Student: How does a small helical binder grip a surface where greasy side chains lie among acidic, basic and amide groups? That is the problem posed by this site on a TetR/AcrR family transcriptional regulator from Actinomycetota.

The target sequence is: MQVAAATVKLGADMATRTRRKYSPRLPREERREQLLDATLKLIAKSGYGGVSMEAVAREAEIAKTVVYDAFPNQQELLMALLEREQERVLSAIAGALPRLPLSGDPGQILGDAIARGLEAVREYPDTWRLILLPADGTPPGVRDEVHRNREQLVRQIEPMVAWGIAQLGLGDLDQELAAYVIMGAAEDAARLTLTHGDQFPPERVAKFSVDLLSALDRSS

The starting minibinder is: MLTIEELKELLKKASEEMDEKRFWDVKAELLKKLIESGDSENYEEQLKANIDFPIAYLRYRYEQQ

Structure prediction before any mutation:
């Protein structure tokens, strides 16, 4: 029964799905994702003050009762969105960071990490706009959490930065300040990807990073 | 000086207590030790854990409101 009902609801393009492992929860999960996507779009267009159950229903082009079936109230809808967006951001960061052991050219390691990070920004641009180009009315709790996460990431990369400084023969360079500068530069590169992505594709930015560190190298 | 295993135990405890400051202080010390020693297996494990705690803590703070 549920397979037939899901097939009818999804239409002809989905008719080629095999019968194996088709989940009864698929329409509900798809609906929740649709509503979260609509909410994210509203924040990008109108800021956090533009979010209401009514506005989400209009943006998604569905009845308000369907929104309430998925989320009991606006606060739960927003919380579900923030959880999803945070997972996307943190997963992208984890995927971008260098692997151990650290070896070879620090400039190439940084360039590769930047390229991976910028590809992730291009995959979820509205997600990254929330952090890097914040919307009007960003709640204080969201702003504080973004700030805390940034501070923790700086602390996490500092030992890698220290390694790179040593490899480049820059042993007198302030490691803590360098980590903050690298974080700021990565954030600016991400902002350029969001606002001028055609002009600054990830490979152009990664090459710049390699060239810059090569120019600073004193180890040889 | 705490060992990698002692730091992992402190991290688990901080996570269970939802002690954000202690979690990140211990994590920073642990990651530094892993990076300097080149311990790739524990490092990969800790990258995955970096996702789990902040998400759990976000829900925890929401429920405290």
């Amino acid at each position: 029964m549920q397979v037939a009902a899901a097939t009818v609801k999804l239409g002809a393009d989905m008719a080629t799905r095999t019968r194996r492992k088709y989940s009864p929860r698929l329409p509900r999960e798809e609906r929740r994702e649709q509503l979260l996507d609509a909410t994210l779009k509203l924040i990008a267009k109108s800021g956090y003050g533009g979010v209401s159950m009514e506005a989400v229903a209009r943006e998604a082009e569905i009845a308000k009762t369907v929104v309430y079936d998925a989320f009991p109230n606006q606060q739960e809808l927003l919380m579900a969105l923030l959880e999803r967006e945070q997972e996307r951001v943190l997963s992208a960061i984890a995927g971008a960071l260098p692997r151990l052991p650290l070896s070879g050219d620090p400039g190439q390691i940084l360039g590769d990490a930047i390229a991976r990070g910028l590809e992730a920004v291009r995959e979820y641009p509205d997600t990254w706009r929330l952090i890097l180009l914040p919307a009007d009315g960003t709640p204080p709790g969201v702003r504080d959490e973004v700030h805390r996460n940034r501070e923790q990431l700086v602390r996490q990369i500092e030992p890698m930065v220290a390694w790179g400084i040593a490899q480049l023969g820059l042993g007198d360079l302030d490691q803590e300040l360098a980590a903050y500068v690298i974080m700021g530069a990565a954030e600016d590169a991400a902002r350029l990807t969001l606002t001028h992505g055609d002009q600054f594709p990830p490979e152009r930015v990664a090459k710049f990073s390699v060239d810059l560190l090569s120019a600073l190298d004193r180890s040889s | 000086m705490l060992t990698i295993e002692e730091l992992k135990e402190l991290l688990k405890k901080a996570s269970e207590e939802m002690d954000e400051k202690r979690f990140w202080d211990v994590k920073a010390e642990l990651l530094k030790k892993l990076i300097e020693s080149g311990d790739s297996e524990n490092y990969e494990e800790q990258l995955k854990a970096n996702i789990d705690f902040p998400i759990a803590y976000l829900r925890y703070r929401y429920e405290q409101q």

Tutor: It has to cover the nonpolar patches while giving the polar groups partners or access to water. Every structure and outcome here is a model's prediction, with nothing measured. The binder has 65 residues, so any higher number belongs to the target. Its second helix faces the target from Arg148 to Met160, while its third runs from the Leu100 loop past Leu90 to Glu76. Each variant is compared with the parent sequence, the best design so far.

Student: What happens with proline 54 to tyrosine together with arginine 61 to tyrosine?

Tutor: Predicted affinity is about the same. In the third helix, Tyr54 keeps proline's contact with the target's Leu90 and also reaches Asn149. Arg61 sits near the target's like-charged Arg148, whereas Tyr61 has no consistent partner. Removing that repulsion looks sensible, but the pair brings no net gain, and the parent stays.

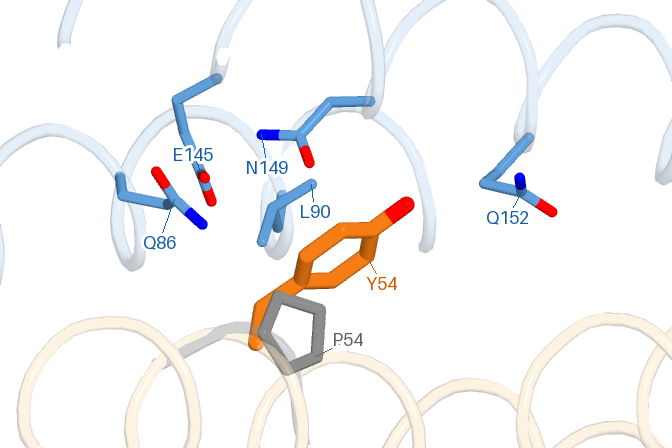
Proline 54 to tyrosine near the target's Gln86, Leu90 and Asn149, with the old side chain gray, the new one orange and target residues blue. Each close-up shows one of several predicted models, with close polar atoms joined by dashes; the text counts only contacts that most of the models share.

Student: And tyrosine 62 to aspartate?

Tutor: Predicted affinity falls sharply. Near the end of the third helix, Tyr62 lies against the target's Gln75, Glu76 and Met79 and hydrogen bonds to Glu76. The variant has no reliable placement. Aspartate probably fails twice over, removing the ring and bringing negative charge toward a glutamate.

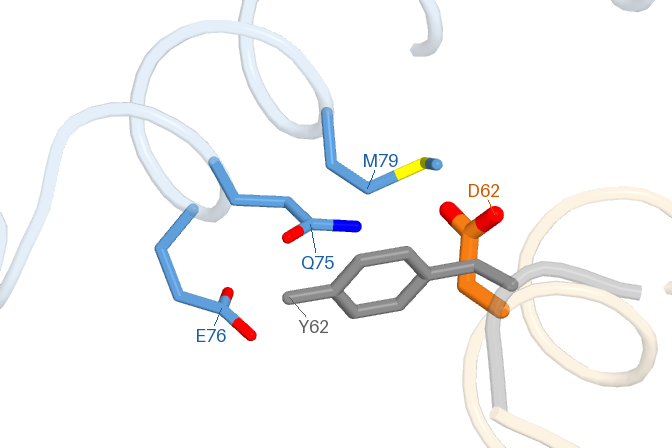
Tyrosine 62 to aspartate, overlaid on the parent's pose beside the target's Gln75, Glu76 and Met79.

Student: What about leucine 31 to glycine with isoleucine 55 to glutamine?

Tutor: The pair is expected to hurt. Leu31, in the second helix, rests on the target's Gln156, a contact glycine loses. Ile55 lies against Gln86 and Glu87, while Gln55 meets Glu83 instead. The binder shifts, gaining backbone hydrogen bonds but losing packing at Leu82, Leu90 and Ser91. Lost nonpolar surface or a floppier helix could be responsible, and neither swap can be blamed alone.

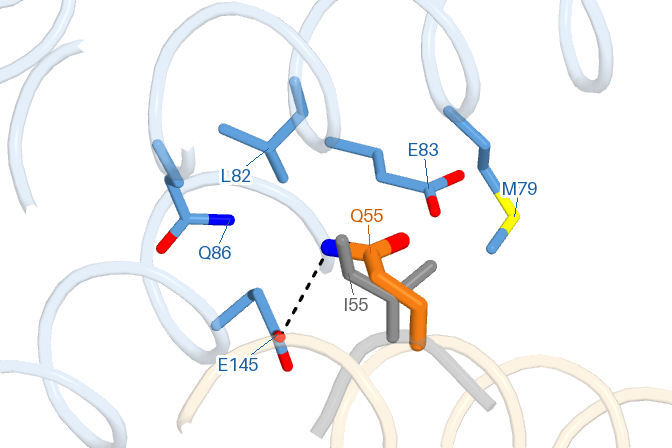
Isoleucine 55 to glutamine, with the parent overlaid on the new pose near the target's Glu83 and Gln86.

Student: How does leucine 58 to proline fare?

Tutor: Predicted affinity is far lower. Leu58 fits against the target's Met79, Leu82, Glu83 and Glu145, and proline keeps only the glutamates. The binder moves, and its residues 51 and 54 leave Leu90. Proline lacks a backbone NH, so it may distort the third helix as well as abandon the greasy contacts.

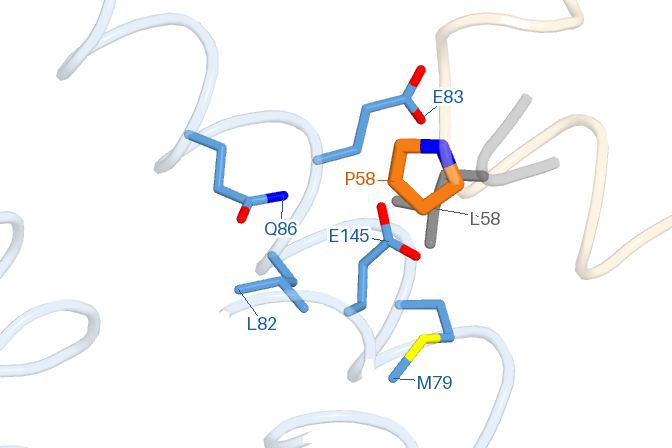
Leucine 58 to proline among the target's Met79, Leu82, Glu83 and Glu145.

Student: And proline 54 to leucine?

Tutor: That is expected to hurt badly. Pro54 touches the target's Leu90, but with leucine there is no trustworthy binding arrangement. One might expect two leucines to suit each other, and size alone is no explanation, since tyrosine is tolerated in the earlier pair. The contacts leave this unexplained.

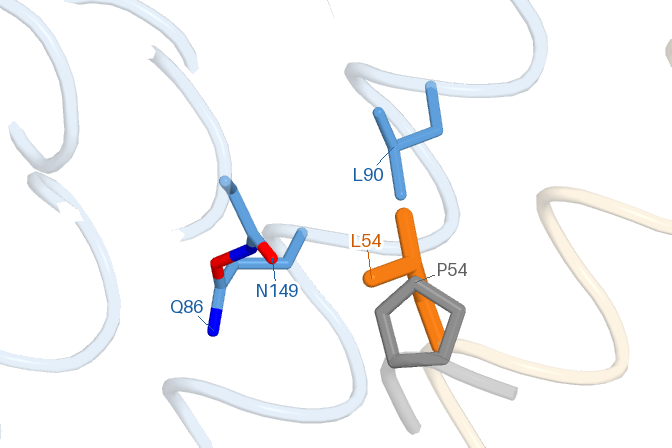
Proline 54 to leucine near the target's Gln86, Leu90 and Asn149.

Student: What does leucine 31 to methionine do?

Tutor: Predicted affinity rises, and this variant becomes the parent sequence. Both side chains lean on the target's Gln156, so there is no new partner. Methionine is unbranched and flexible and may settle more comfortably against the glutamine, though that is an inference.

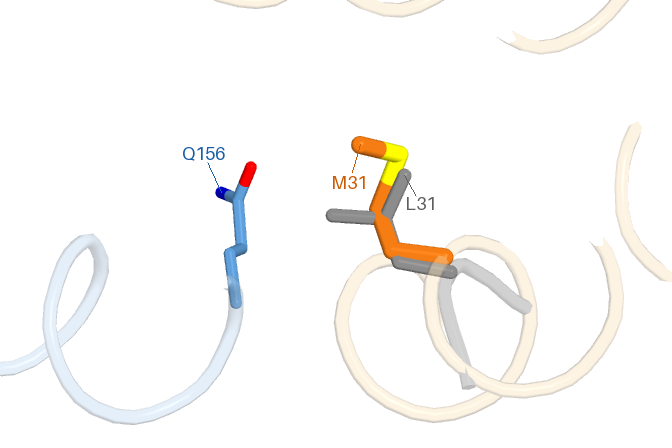
Leucine 31 to methionine beside the target's Gln156.

Student: What about isoleucine 35 to alanine?

Tutor: Predicted affinity drops steeply. From the second helix, Ile35 nestles among the target's Leu100, Pro159 and Met160, a nonpolar cluster where a loop meets a helix. The alanine variant cannot be placed with confidence. A lone methyl group is probably too small to cover that patch.

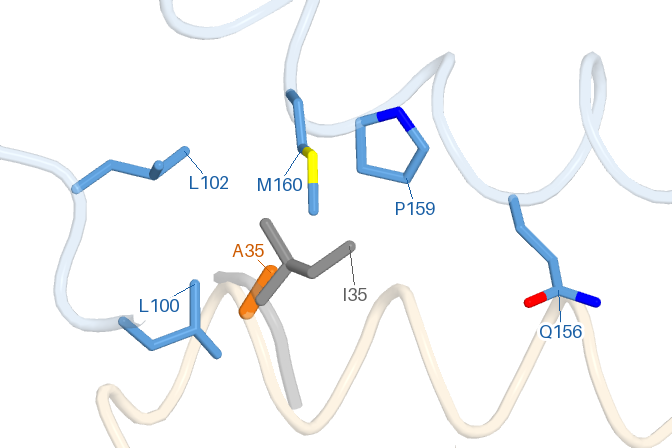
Isoleucine 35 to alanine, overlaid on the parent's pose by the target's Leu100, Pro159 and Met160.

Student: And aspartate 25 to glutamate?

Tutor: Predicted affinity hardly moves, so the parent stays. Asp25, in the second helix, forms a salt bridge with the target's Arg155. Glutamate has the same charge on a longer arm but makes no lasting contact, while the binder's Glu20 gains packing against Arg148. The bridge may be worth little, as is common where water competes.

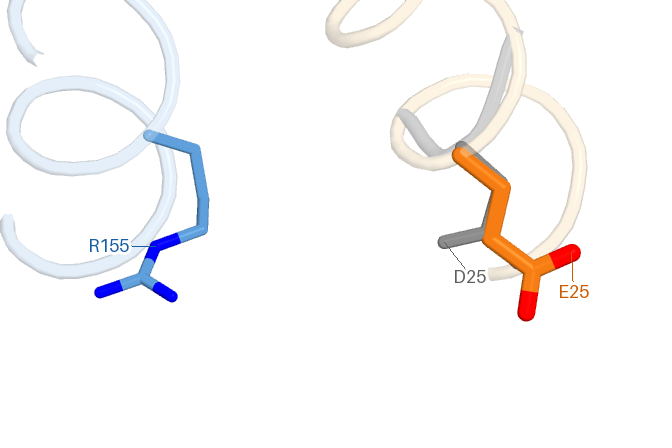
Aspartate 25 to glutamate near the target's Arg155.

Student: What about proline 54 to tyrosine on its own?

Tutor: Predicted affinity is essentially unchanged. The ring keeps the target's Leu90, adds packing against Gln86 and Asn149, and hydrogen bonds to Gln86 and the backbone of Glu145. Meanwhile, the binder's Met31 loses Gln156 and its Ile51 loses Glu87. Local gains may be offset elsewhere, and proline stays.

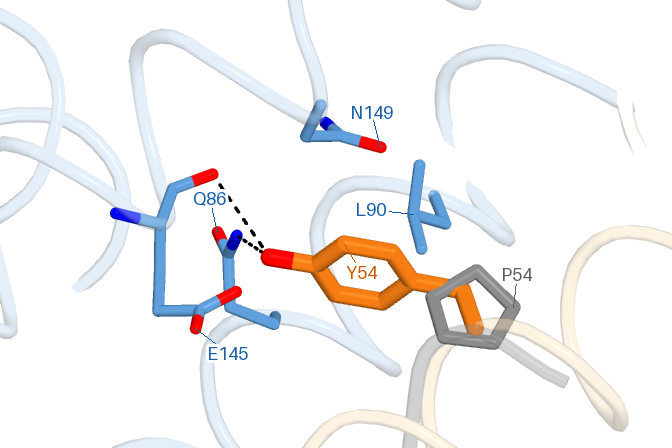
Proline 54 to tyrosine among the target's Gln86, Leu90, Glu145 and Asn149.

Student: And proline 54 to glycine with leucine 58 to glutamine?

Tutor: Together they are expected to hurt greatly. In the parent, these residues cover the target's Leu90, Met79 and Leu82, and the variant finds no dependable pose. Glycine removes a side chain and glutamine brings an amide to a greasy patch. Either could matter, and their effects cannot be separated.

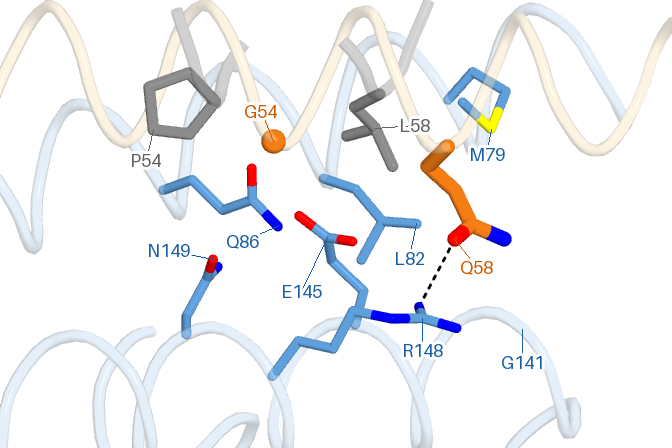
Proline 54 to glycine and leucine 58 to glutamine near the target's Met79, Leu82, Gln86 and Asn149.

Student: What comes of lysine 27 to serine with leucine 34 to valine?

Tutor: Predicted affinity is higher, and both swaps join Met31 in the parent sequence. They sit in the second helix, at the fringe of the interface. Lys27 only grazes the target's Gln156, and serine has no regular contact. Residue 34 just brushes Leu100 either way. The binder even loses the salt bridge from its Glu44 to Arg99. The contacts do not explain the gain, and neither swap can take the credit alone.

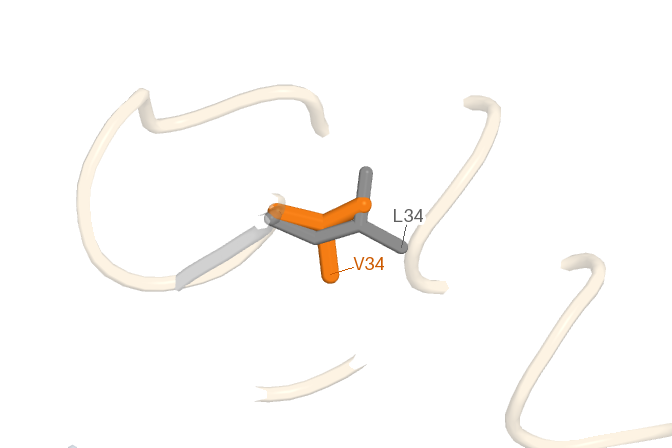
Leucine 34 to valine, with no target residue near enough to be drawn.

Student: Does aspartate 25 to glutamate behave differently in this parent?

Tutor: No, predicted affinity again holds level. The bridge to the target's Arg155 disappears as before, and glutamate finds no replacement. Seeing this in two backgrounds strengthens the inference that the bridge is dispensable. Aspartate stays.

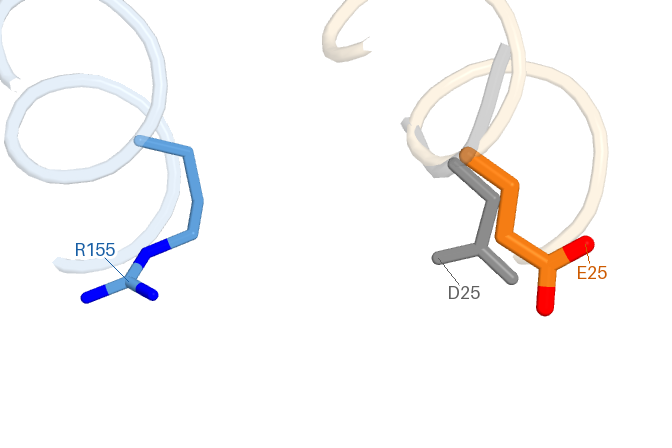
Aspartate 25 to glutamate beside the target's Arg155.

Student: What about tyrosine 43 to phenylalanine?

Tutor: It is expected neither to help nor to hurt. Early in the third helix, Tyr43 lies on the target's Leu100 and Met160 and hydrogen bonds to the backbone of Pro98. Phenylalanine keeps the packing without the bond, which suggests the hydroxyl adds little. The parent is kept.

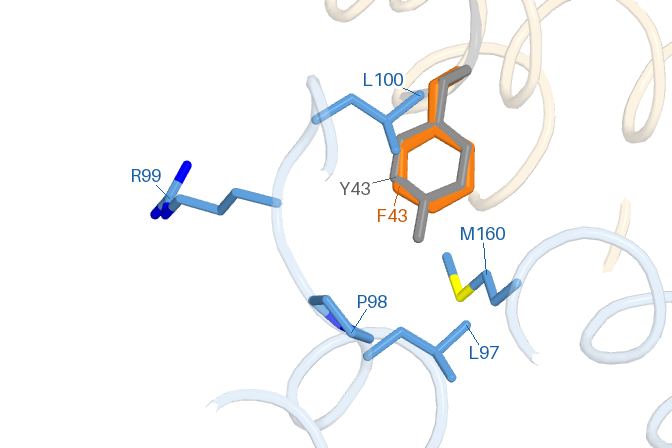
Tyrosine 43 to phenylalanine by the target's Pro98, Leu100 and Met160.

Student: And isoleucine 51 to valine with arginine 59 to alanine?

Tutor: Predicted affinity stays about where it is. The shorter Val51 keeps the target's Leu90 but lets go of Ser91. Ala59 gives up arginine's salt bridges to Glu76 and Glu83 and its packing on Met79, and scarcely reaches Glu83. Those charge pairs look important, yet seem expendable in this combination. Neither swap is carried forward.

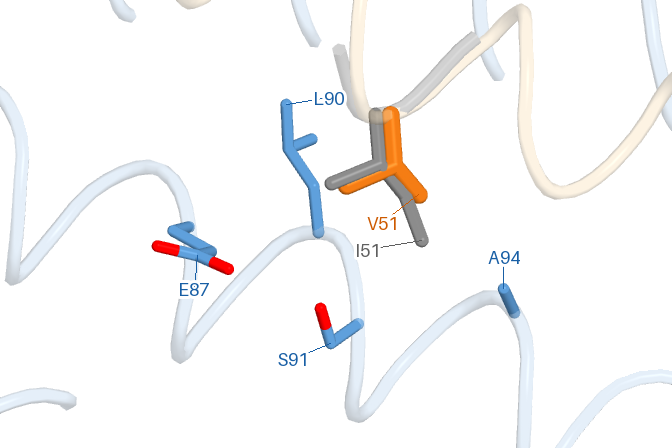
Isoleucine 51 to valine near the target's Glu87, Leu90, Ser91 and Ala94.

Student: How about leucine 58 to valine?

Tutor: There is no real change in predicted affinity, and leucine stays. Valine withdraws from the target's Met79, Leu82 and Glu83 and touches Glu145 instead. Leucine's exact contacts therefore seem optional in this parent, which points to helix distortion as the likelier trouble with proline.

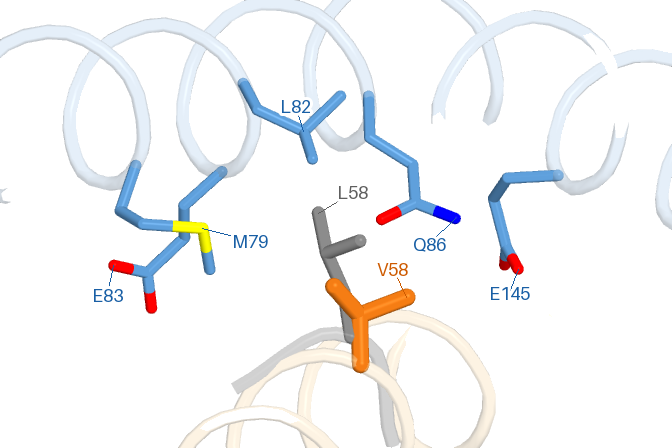
Leucine 58 to valine near the target's Met79, Leu82, Glu83 and Glu145.

Student: And leucine 58 to phenylalanine?

Tutor: Predicted affinity is again much the same. The ring keeps the target's Met79 and Leu82 and trades Glu83 for Glu145, while the binder's Ser40 loses Leu100. The position apparently accepts nonpolar side chains of different sizes without rewarding bulk, so the parent stands.

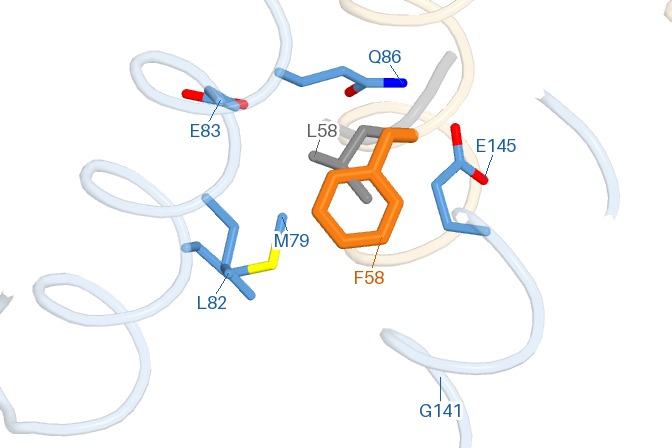
Leucine 58 to phenylalanine among the target's Met79, Leu82, Glu83 and Glu145.

Student: Which design is best overall?

Tutor: The one carrying leucine 31 to methionine, lysine 27 to serine and leucine 34 to valine. Its predicted affinity is far higher than at the start, and its interface is modelled with confidence.

Its sequence is: MLTIEELKELLKKASEEMDEKRFWDVSAELMKKVIESGDSENYEEQLKANIDFPIAYLRYRYEQQ

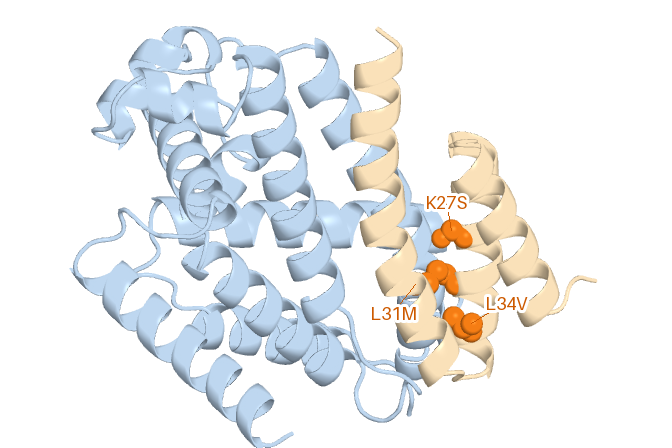
The final complex, with the target pale blue, the binder pale orange and the side chains that differ from the start as orange spheres.

Student: So what does this target want from a binder?

Tutor: The predictions favor firm packing at both ends of the site. At one end, the binder's Ile35 covers the target's Leu100, Pro159 and Met160, alongside a ring at 43 that can be tyrosine or phenylalanine. At the other, Tyr62 lies on Met79 and hydrogen bonds to Glu76. Between them, binder position 58 takes leucine, valine or phenylalanine, and position 54 takes proline or tyrosine against Leu90. Methionine is preferred at 31, against Gln156, and Ser27 with Val34 is favored as a pair. The salt bridges from 25 and 59 appear less important.

The predictions argue against alanine at 35, aspartate at 62, proline at 58 and leucine at 54, and against pairing glycine with glutamine at 31 and 55 or at 54 and 58. Extra contacts alone do not guarantee higher predicted affinity.